# Fitting a minibinder to an Actinomyces tail assembly chaperone

A surface that mixes oily side chains with charged ones poses a double problem: a binder has to shield the hydrophobic patches from water while leaving the charges solvated or paired. The site on this tail assembly chaperone from Actinomyces was such a surface, and the starting binder was a helical miniprotein of 81 residues.

Target sequence: MSDVKPTLTLAALEKMDAASAPAPFTFGIGSRRISFPDPMEMRVEDLEAFAADLESTQSLSGIFRRWLDPEDAEALLERLTARQARVLLTTVQEHYGAFLGDQGEGAASTTA

Starting binder: SEAREIRDAFELVWYQIMAIVASVTGEPEEMFRFLARRFRRALDEGNTRLARRLLRMLRRLAEKNGVSEEEYRELAELLRR

Predicted structure:
Amino acid sequence: MSDVKPTLTLAALEKMDAASAPAPFTFGIGSRRISFPDPMEMRVEDLEAFAADLESTQSLSGIFRRWLDPEDAEALLERLTARQARVLLTTVQEHYGAFLGDQGEGAASTTA
Amino acid sequence: SEAREIRDAFELVWYQIMAIVASVTGEPEEMFRFLARRFRRALDEGNTRLARRLLRMLRRLAEKNGVSEEEYRELAELLRR
Repeated sequence: MSDVKPTLTLAALEKMDAASAPAPFTFGIGSRRISFPDPMEMRVEDLEAFAADLESTQSLSGIFRRWLDPEDAEALLERLTARQARVLLTTVQEHYGAFLGDQGEGAASTTA
Repeated sequence: SEAREIRDAFELVWYQIMAIVASVTGEPEEMFRFLARRFRRALDEGNTRLARRLLRMLRRLAEKNGVSEEEYRELAELLRR
């Protein structure tokens, strides 16, 4: 095995990423906690496939079913109205997507 | 370039989620304007792949909601050069 010391290791990169990455978004229904994974933690191929799936599906229910564990998606869909789903998804977007450039000016003004 | 592709893929997921939300819940014009600005920026960056993907989203927003169709046609011409 080569003994070359790498300039950066995966373990070190993960810690640097975690230090700057947003905390996982969790949504509570009673005692149940439903986690929305950060899309930035997906592999690039999986991100592209996810985007393509959403594009072809074009539905609110499809967003949850493609993004979340199946049990969590169904729990949400049994309880959320369309308006609540919009509010939830907007909130998750603000949580993870605050760095999307100029769109942030609109999002930032809603809470500040 | 790979870093650019990763960022682009991440952005596309969010843009698609928000476009679906805007279409279903009645705010397509604001989302259209946002994506149109991003489209123009992608063209300015020479990022034709991203621009093409954004143009598809813009088309779906315009067609599904009956909004901004003239603006969509103007943007589509920019990609044709």

All structures and binding outcomes described here were computed, and none was measured. Each variant was made from, and compared with, the best design so far, called the working design.

At the start, binder helix 1 lay along hydrophobic target residues including L47, L54, I63 and W67, while arginines on binder helix 3 paired with the target's E48 and E55.

## 1. V21F and F34V

With V21F and F34V, the binder was predicted to hold the target far more loosely. Binder V21 had rested against target R86, while F34, on helix 2, had no stable contact. The variant could not be placed reliably on the target. A phenyl ring may have been too bulky at position 21, although F34V could also have disturbed the binder's fold.

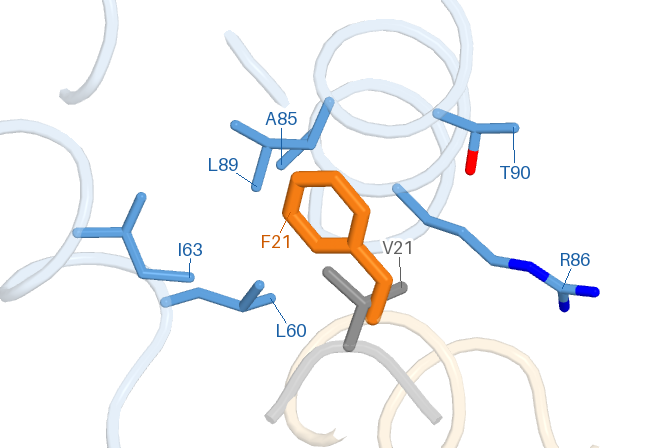
V21F laid onto the earlier design's pose, with the old side chain gray, the new one orange, and target residues including L60, R86 and L89 blue. Each close-up shows one of several predicted models, with close polar atoms joined by dashes; the text follows the consensus of the predictions, so the two can differ.

## 2. I20M and V21M

I20M and V21M seemed to diminish predicted affinity greatly. On helix 1, I20 had nestled among target L54, Q58, S59 and I63, and V21 had met target R86. No dependable complex emerged afterward. Two adjacent long, flexible side chains may have fitted less well than the compact branched ones, but their effects were not separated.

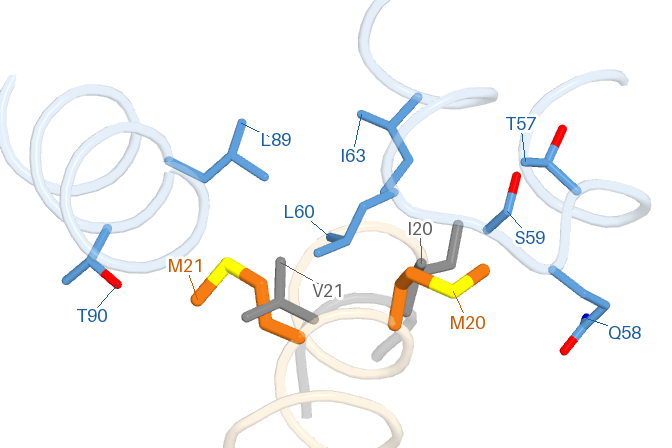
I20M and V21M beside target Q58, S59, L60, I63 and L89.

## 3. V13L and E27M

With V13L and E27M applied, modelled binding was sharply reduced. Binder V13 had sat among target P39, L47, F50 and A51, whereas loop residue E27 had no lasting partner. The variant's placement was uncertain. Leucine is longer than valine and branches farther from the backbone, so crowding at position 13 was a plausible cause.

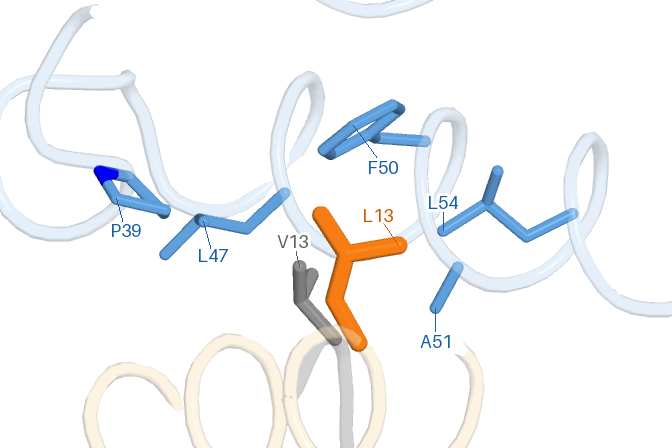
V13L laid onto the earlier design's pose, with target P39, L47, F50, A51 and L54.

## 4. W14Y and R56E

The W14Y and R56E variant, set against the working design, was predicted to be a much weaker binder. Binder W14 had spanned target P39, W67, V92, Q93, Y96 and L100, and R56, on helix 3, had formed a salt bridge with target E55. No trustworthy arrangement was found for the variant. Tyrosine covers less surface than tryptophan, and glutamate would repel E55, so either replacement could have contributed.

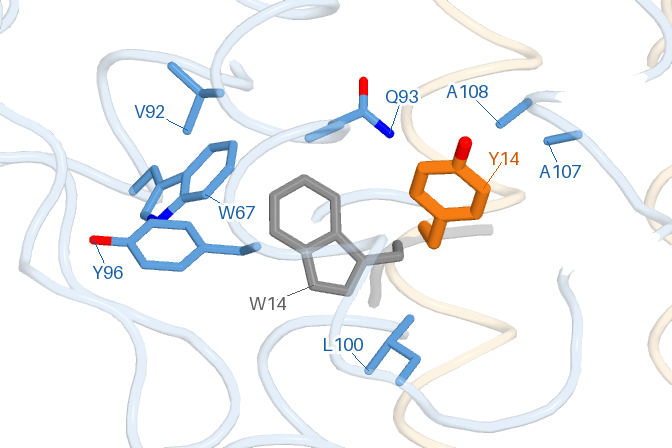
W14Y near target W67, V92, Q93, Y96 and L100.

## 5. F34D and R56F

F34D and R56F gave looser computed binding. Binder position 34 made no stable target contact with either side chain. The new F56 lay against target E55 but could not form a salt bridge, and binder R60 gained contact with target Q58. The lost charge pair may have mattered, as may aspartate's poor helix propensity in helix 2.

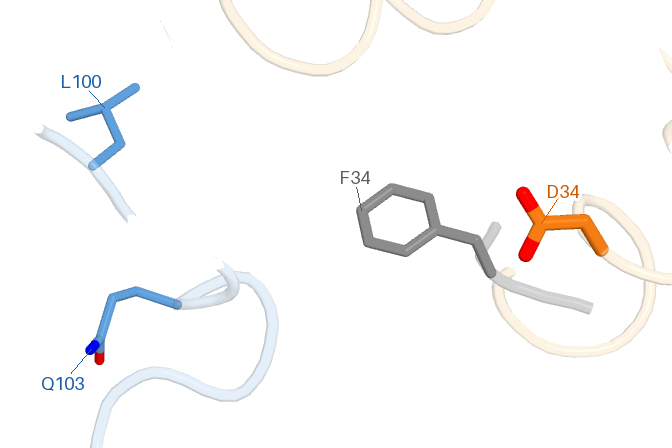
F34D with target L100 and Q103.

## 6. E5R and Q16S

E5R and Q16S, both on helix 1, appeared to enhance predicted affinity. E5 had lacked a partner, while R5 brushed target E48. Q16 had touched target L54 and E55, and S16 kept only L54. Nearby, binder A9 gained target E48, binder I20 gained target T57, and binder V13 traded target L47 for L54.

The small serine may have let the helix settle differently, and arginine probably suited the acidic surroundings better than glutamate. Both replacements were carried forward.

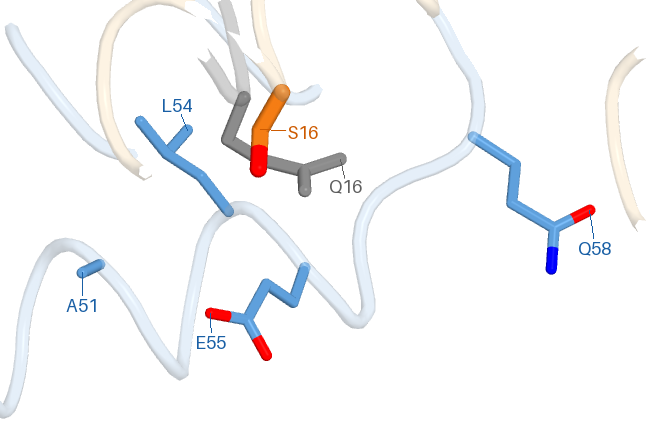
Q16S beside target A51, L54, E55 and Q58.

## 7. R5K and R53D

With R5K and R53D in place, binding was expected to be greatly reduced. Binder K5 grazed target V44 instead of E48. On helix 3, R53 had formed a salt bridge with target E55, but D53 found no partner. Binder T25 also lost its backbone hydrogen bond to target R86, although binder R60 gained packing against target E55. Since R5K preserved charge, the reversal at position 53 was the likelier cause.

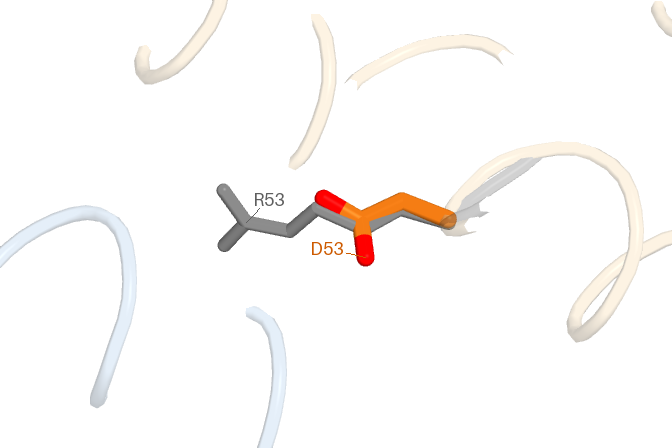
R53D, with the old binder laid onto the new pose and no target residue near enough to draw.

## 8. A9F and L12M

The A9F and L12M variant was a far weaker predicted binder than the working design. On helix 1, A9 had fitted against target L47 and E48, while F9 reached only E48. M12 lost the light touch that L12 had made with target A51 and E55.

Binder I6 left target V44, and binder T25 lost its backbone hydrogen bond to target R86, which gained a salt bridge with binder E27. Such scattered changes suggested that the large ring had displaced the helix.

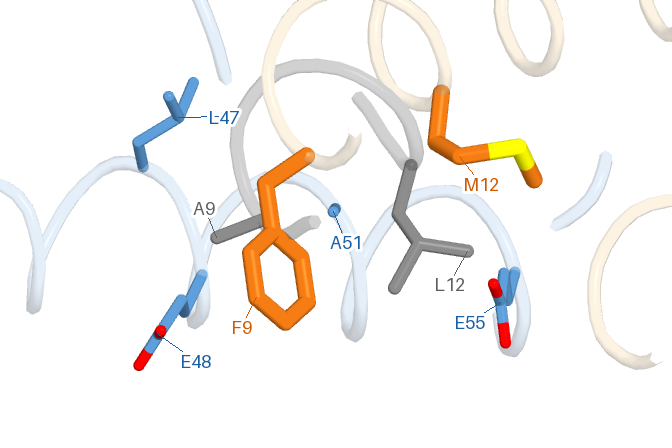
A9F and L12M with target L47, E48, A51 and E55.

## 9. F10Y and T25V

Given F10Y and T25V, the binder was modelled as gripping the target more tightly. On helix 1, Y10 kept phenylalanine's contacts with target P39 and M40. V25 retained threonine's contact with target A82 and its backbone hydrogen bond to R86, and added packing against target L60 and R86. Binder W14 also reached target A98.

Valine swaps threonine's hydroxyl for a methyl group, which plausibly suited the neighboring leucine, though tyrosine may have helped too. Both replacements joined the working design.

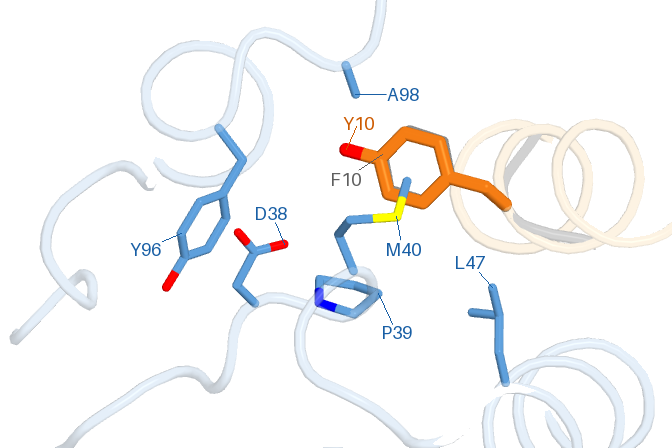
F10Y among target P39, M40, L47, Y96 and A98.

## 10. I17F, R49V and R60Y

I17F, R49V and R60Y seemed to cut computed affinity severely. Binder F17 added target F50 to isoleucine's partners, L54, I63 and W67. On helix 3, position 49 stayed unengaged, and R60Y exchanged a hydrogen bond to the backbone of target E55 for packing against Q58.

Binder E11 and W14 gained target L100, but W14 lost target A98 and binder V25 lost target L60. The added contacts did not ensure a better fit, perhaps because of crowding at position 17 or the missing hydrogen bond.

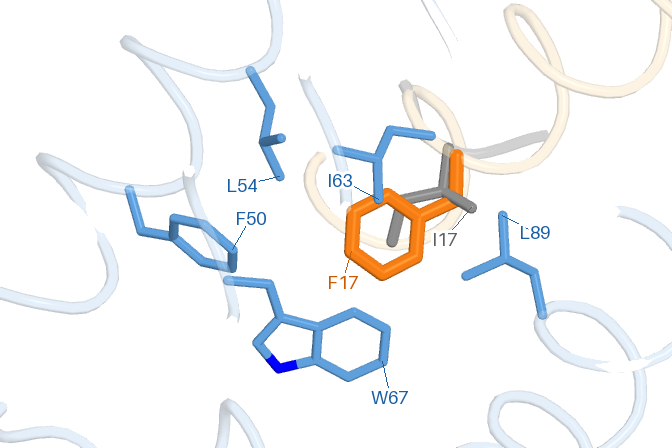
I17F among target F50, L54, I63, W67 and L89.

## 11. I20V and R49D

With I20V and R49D applied, predicted binding was roughly maintained. Binder V20 kept target S59, L60 and I63 and exchanged T57 for Q58, which binder R60 also reached. Position 49 had no stable contact before or after. A slightly smaller hydrophobic residue apparently sufficed at position 20, but neither replacement was kept.

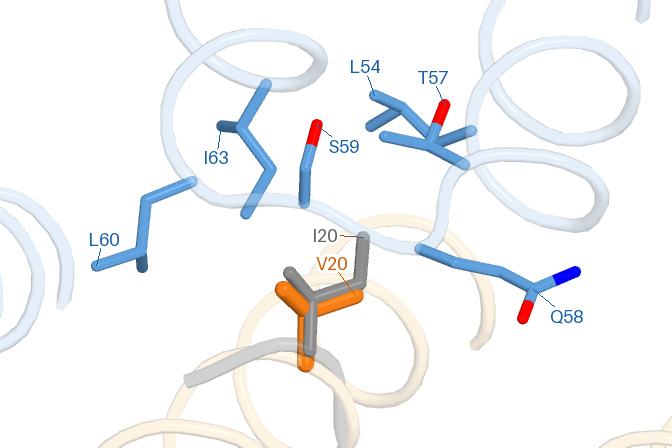
I20V beside target T57, Q58, S59, L60 and I63.

## 12. I6V, S16T and R53G

The I6V, S16T and R53G variant was computed to be a weaker binder than the working design. Binder V6 still touched target V44, and T16 added target E55 to L54. G53 gave up arginine's salt bridges with target E48 and E55, and binder I20 slipped off target L60. The lost charge pairs and glycine's tendency to loosen helices offered a likely, though unisolated, explanation.

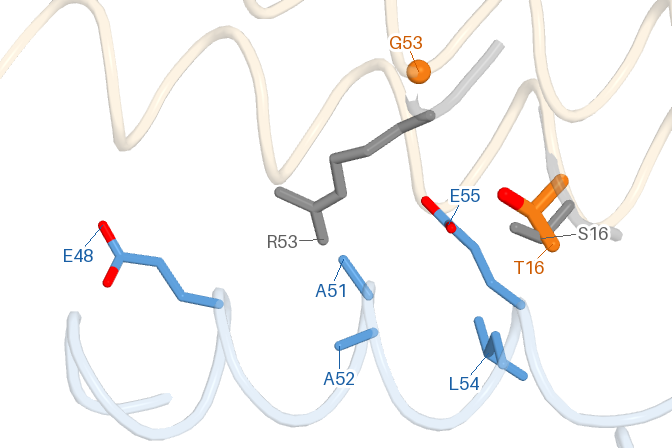
S16T and R53G with target E48, A51, L54 and E55.

## 13. M18L and I20W

M18L and I20W made modelled binding far looser. Binder M18 had touched target Q93 and F99, whereas L18 reached only Q93. W20 kept target S59, L60 and I63, but left T57 for A85 and L89. Binder V24 and V25 both lost target L60, suggesting that the bulky indole had wedged that end of helix 1 away.

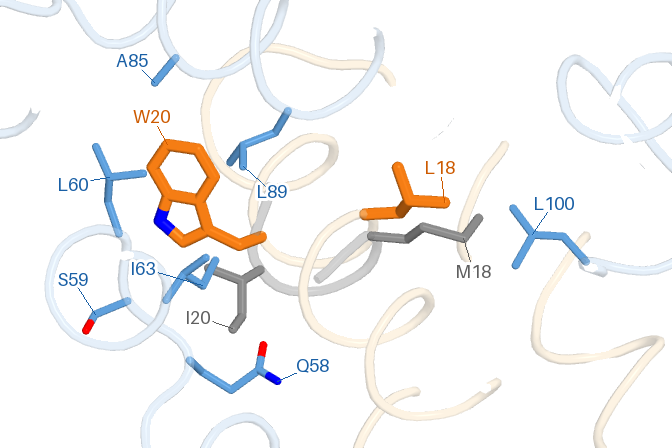
I20W and M18L with target residues including L60, I63, A85 and L89.

## 14. S16R and R37Q

S16R and R37Q appeared to diminish predicted affinity. Binder R16 kept serine's contact with target L54, added E55, and hydrogen-bonded to the target backbone at L54 and T57. Position 37, on helix 2, had no lasting partner in either design. The contacts did not explain the decline, though confining and desolvating an arginine can cost more than its hydrogen bonds return.

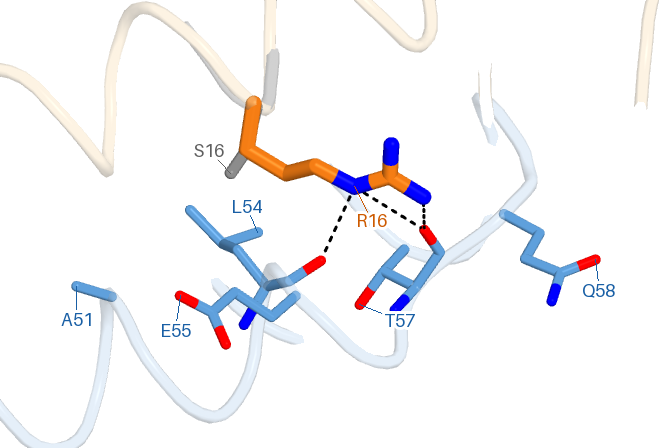
S16R beside target L54, E55, T57 and Q58.

## 15. E2L, E11N and R38Q

With E2L, E11N and R38Q applied, binding was predicted to be enhanced. Near the start of helix 1, E2 had only skimmed target V44, whereas L2 packed against it. Binder position 11 remained without a stable contact, and Q38, unlike R38, lightly touched target D102. Binder M18 gained target L89.

Leucine was a natural partner for valine, and shedding two carboxylates may have eased repulsion from the target's acidic groups. All three replacements were carried forward, their separate effects unknown.

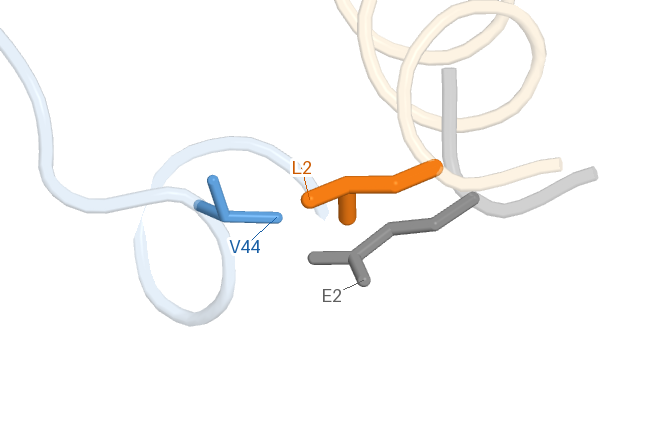
E2L next to target V44.

## 16. I20M and R37K

The I20M and R37K variant was about equivalent to the working design in predicted binding. Binder M20 kept target Q58, S59, L60 and I63, losing T57. Binder R37 had by now formed a salt bridge with target D102, which K37 lacked, and binder K64 lost its hydrogen bond to target Q58. Neither replacement was kept. Methionine's apparent acceptability here pointed toward V21M as the trouble in variant 2, although the backgrounds differed.

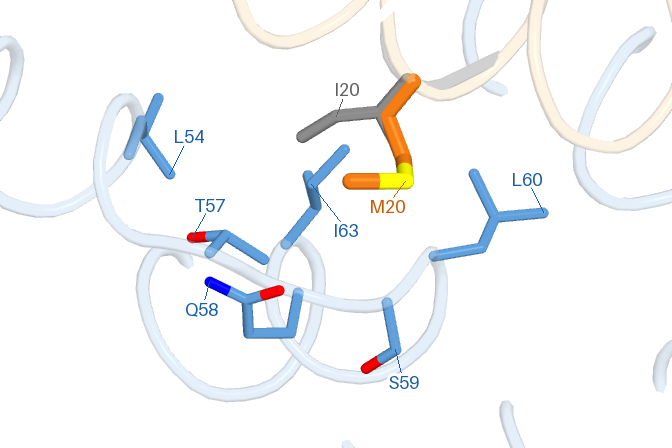
I20M among target T57, Q58, S59, L60 and I63.

## 17. Y10W, R53E and K64T

Y10W, R53E and K64T loosened the binder's computed hold on the target. Binder W10 kept target P39 and M40 and added packing against Y96 and A98, but lost tyrosine's hydrogen bond to the Y96 backbone. On helix 3, R53E removed the salt bridge with target E55, K64T removed the hydrogen bond to target Q58, and R60 released the E55 backbone. These polar losses probably outweighed any benefit from the larger ring.

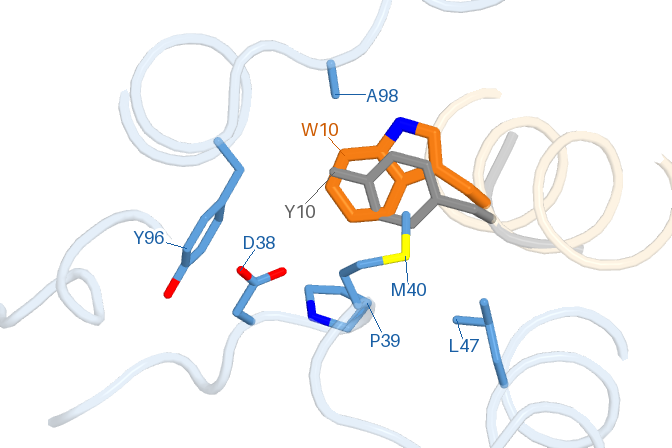
Y10W among target P39, M40, Y96 and A98.

## The final design and what the target favored

The best design was variant 15, which carried E2L, E5R, F10Y, E11N, Q16S, T25V and R38Q. It was predicted to bind far better than the starting binder, with a confidently modelled interface.

Final binder: SLARRIRDAYNLVWYSIMAIVASVVGEPEEMFRFLARQFRRALDEGNTRLARRLLRMLRRLAEKNGVSEEEYRELAELLRR

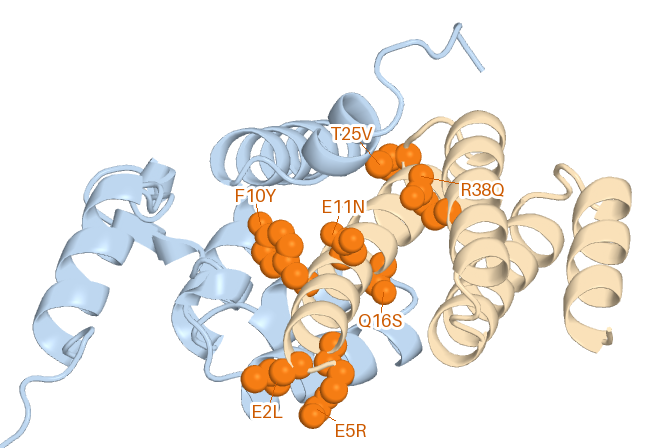
The whole final complex, with the target pale blue, the binder pale orange, and side chains that differ from the start as orange spheres.

Because replacements were always made in groups, the preferences of single positions remained inferences. The predictions favored a closely fitted, largely hydrophobic face on binder helix 1. Aromatic Y10 and W14 covered the target around P39 and Y96, with Y10 also supplying a hydrogen bond. Aliphatic L2 and I6 met target V44, while I17, M18, I20, V21, V24 and V25 covered the target around L60, I63 and L89. Compact residues were favored at binder positions 9, 13, 16 and 21. Position 20 accepted isoleucine, valine or methionine, but apparently not tryptophan.

Around this face, the predictions favored positive binder residues opposite target acids, most consistently R53 near E55, supported by R5 near E48 and by R60 at the E55 backbone. Binder position 49 seemed permissive. The changes to avoid were enlarging the snug residues of helix 1, shrinking W14, and removing or reversing the positive charges facing target E55.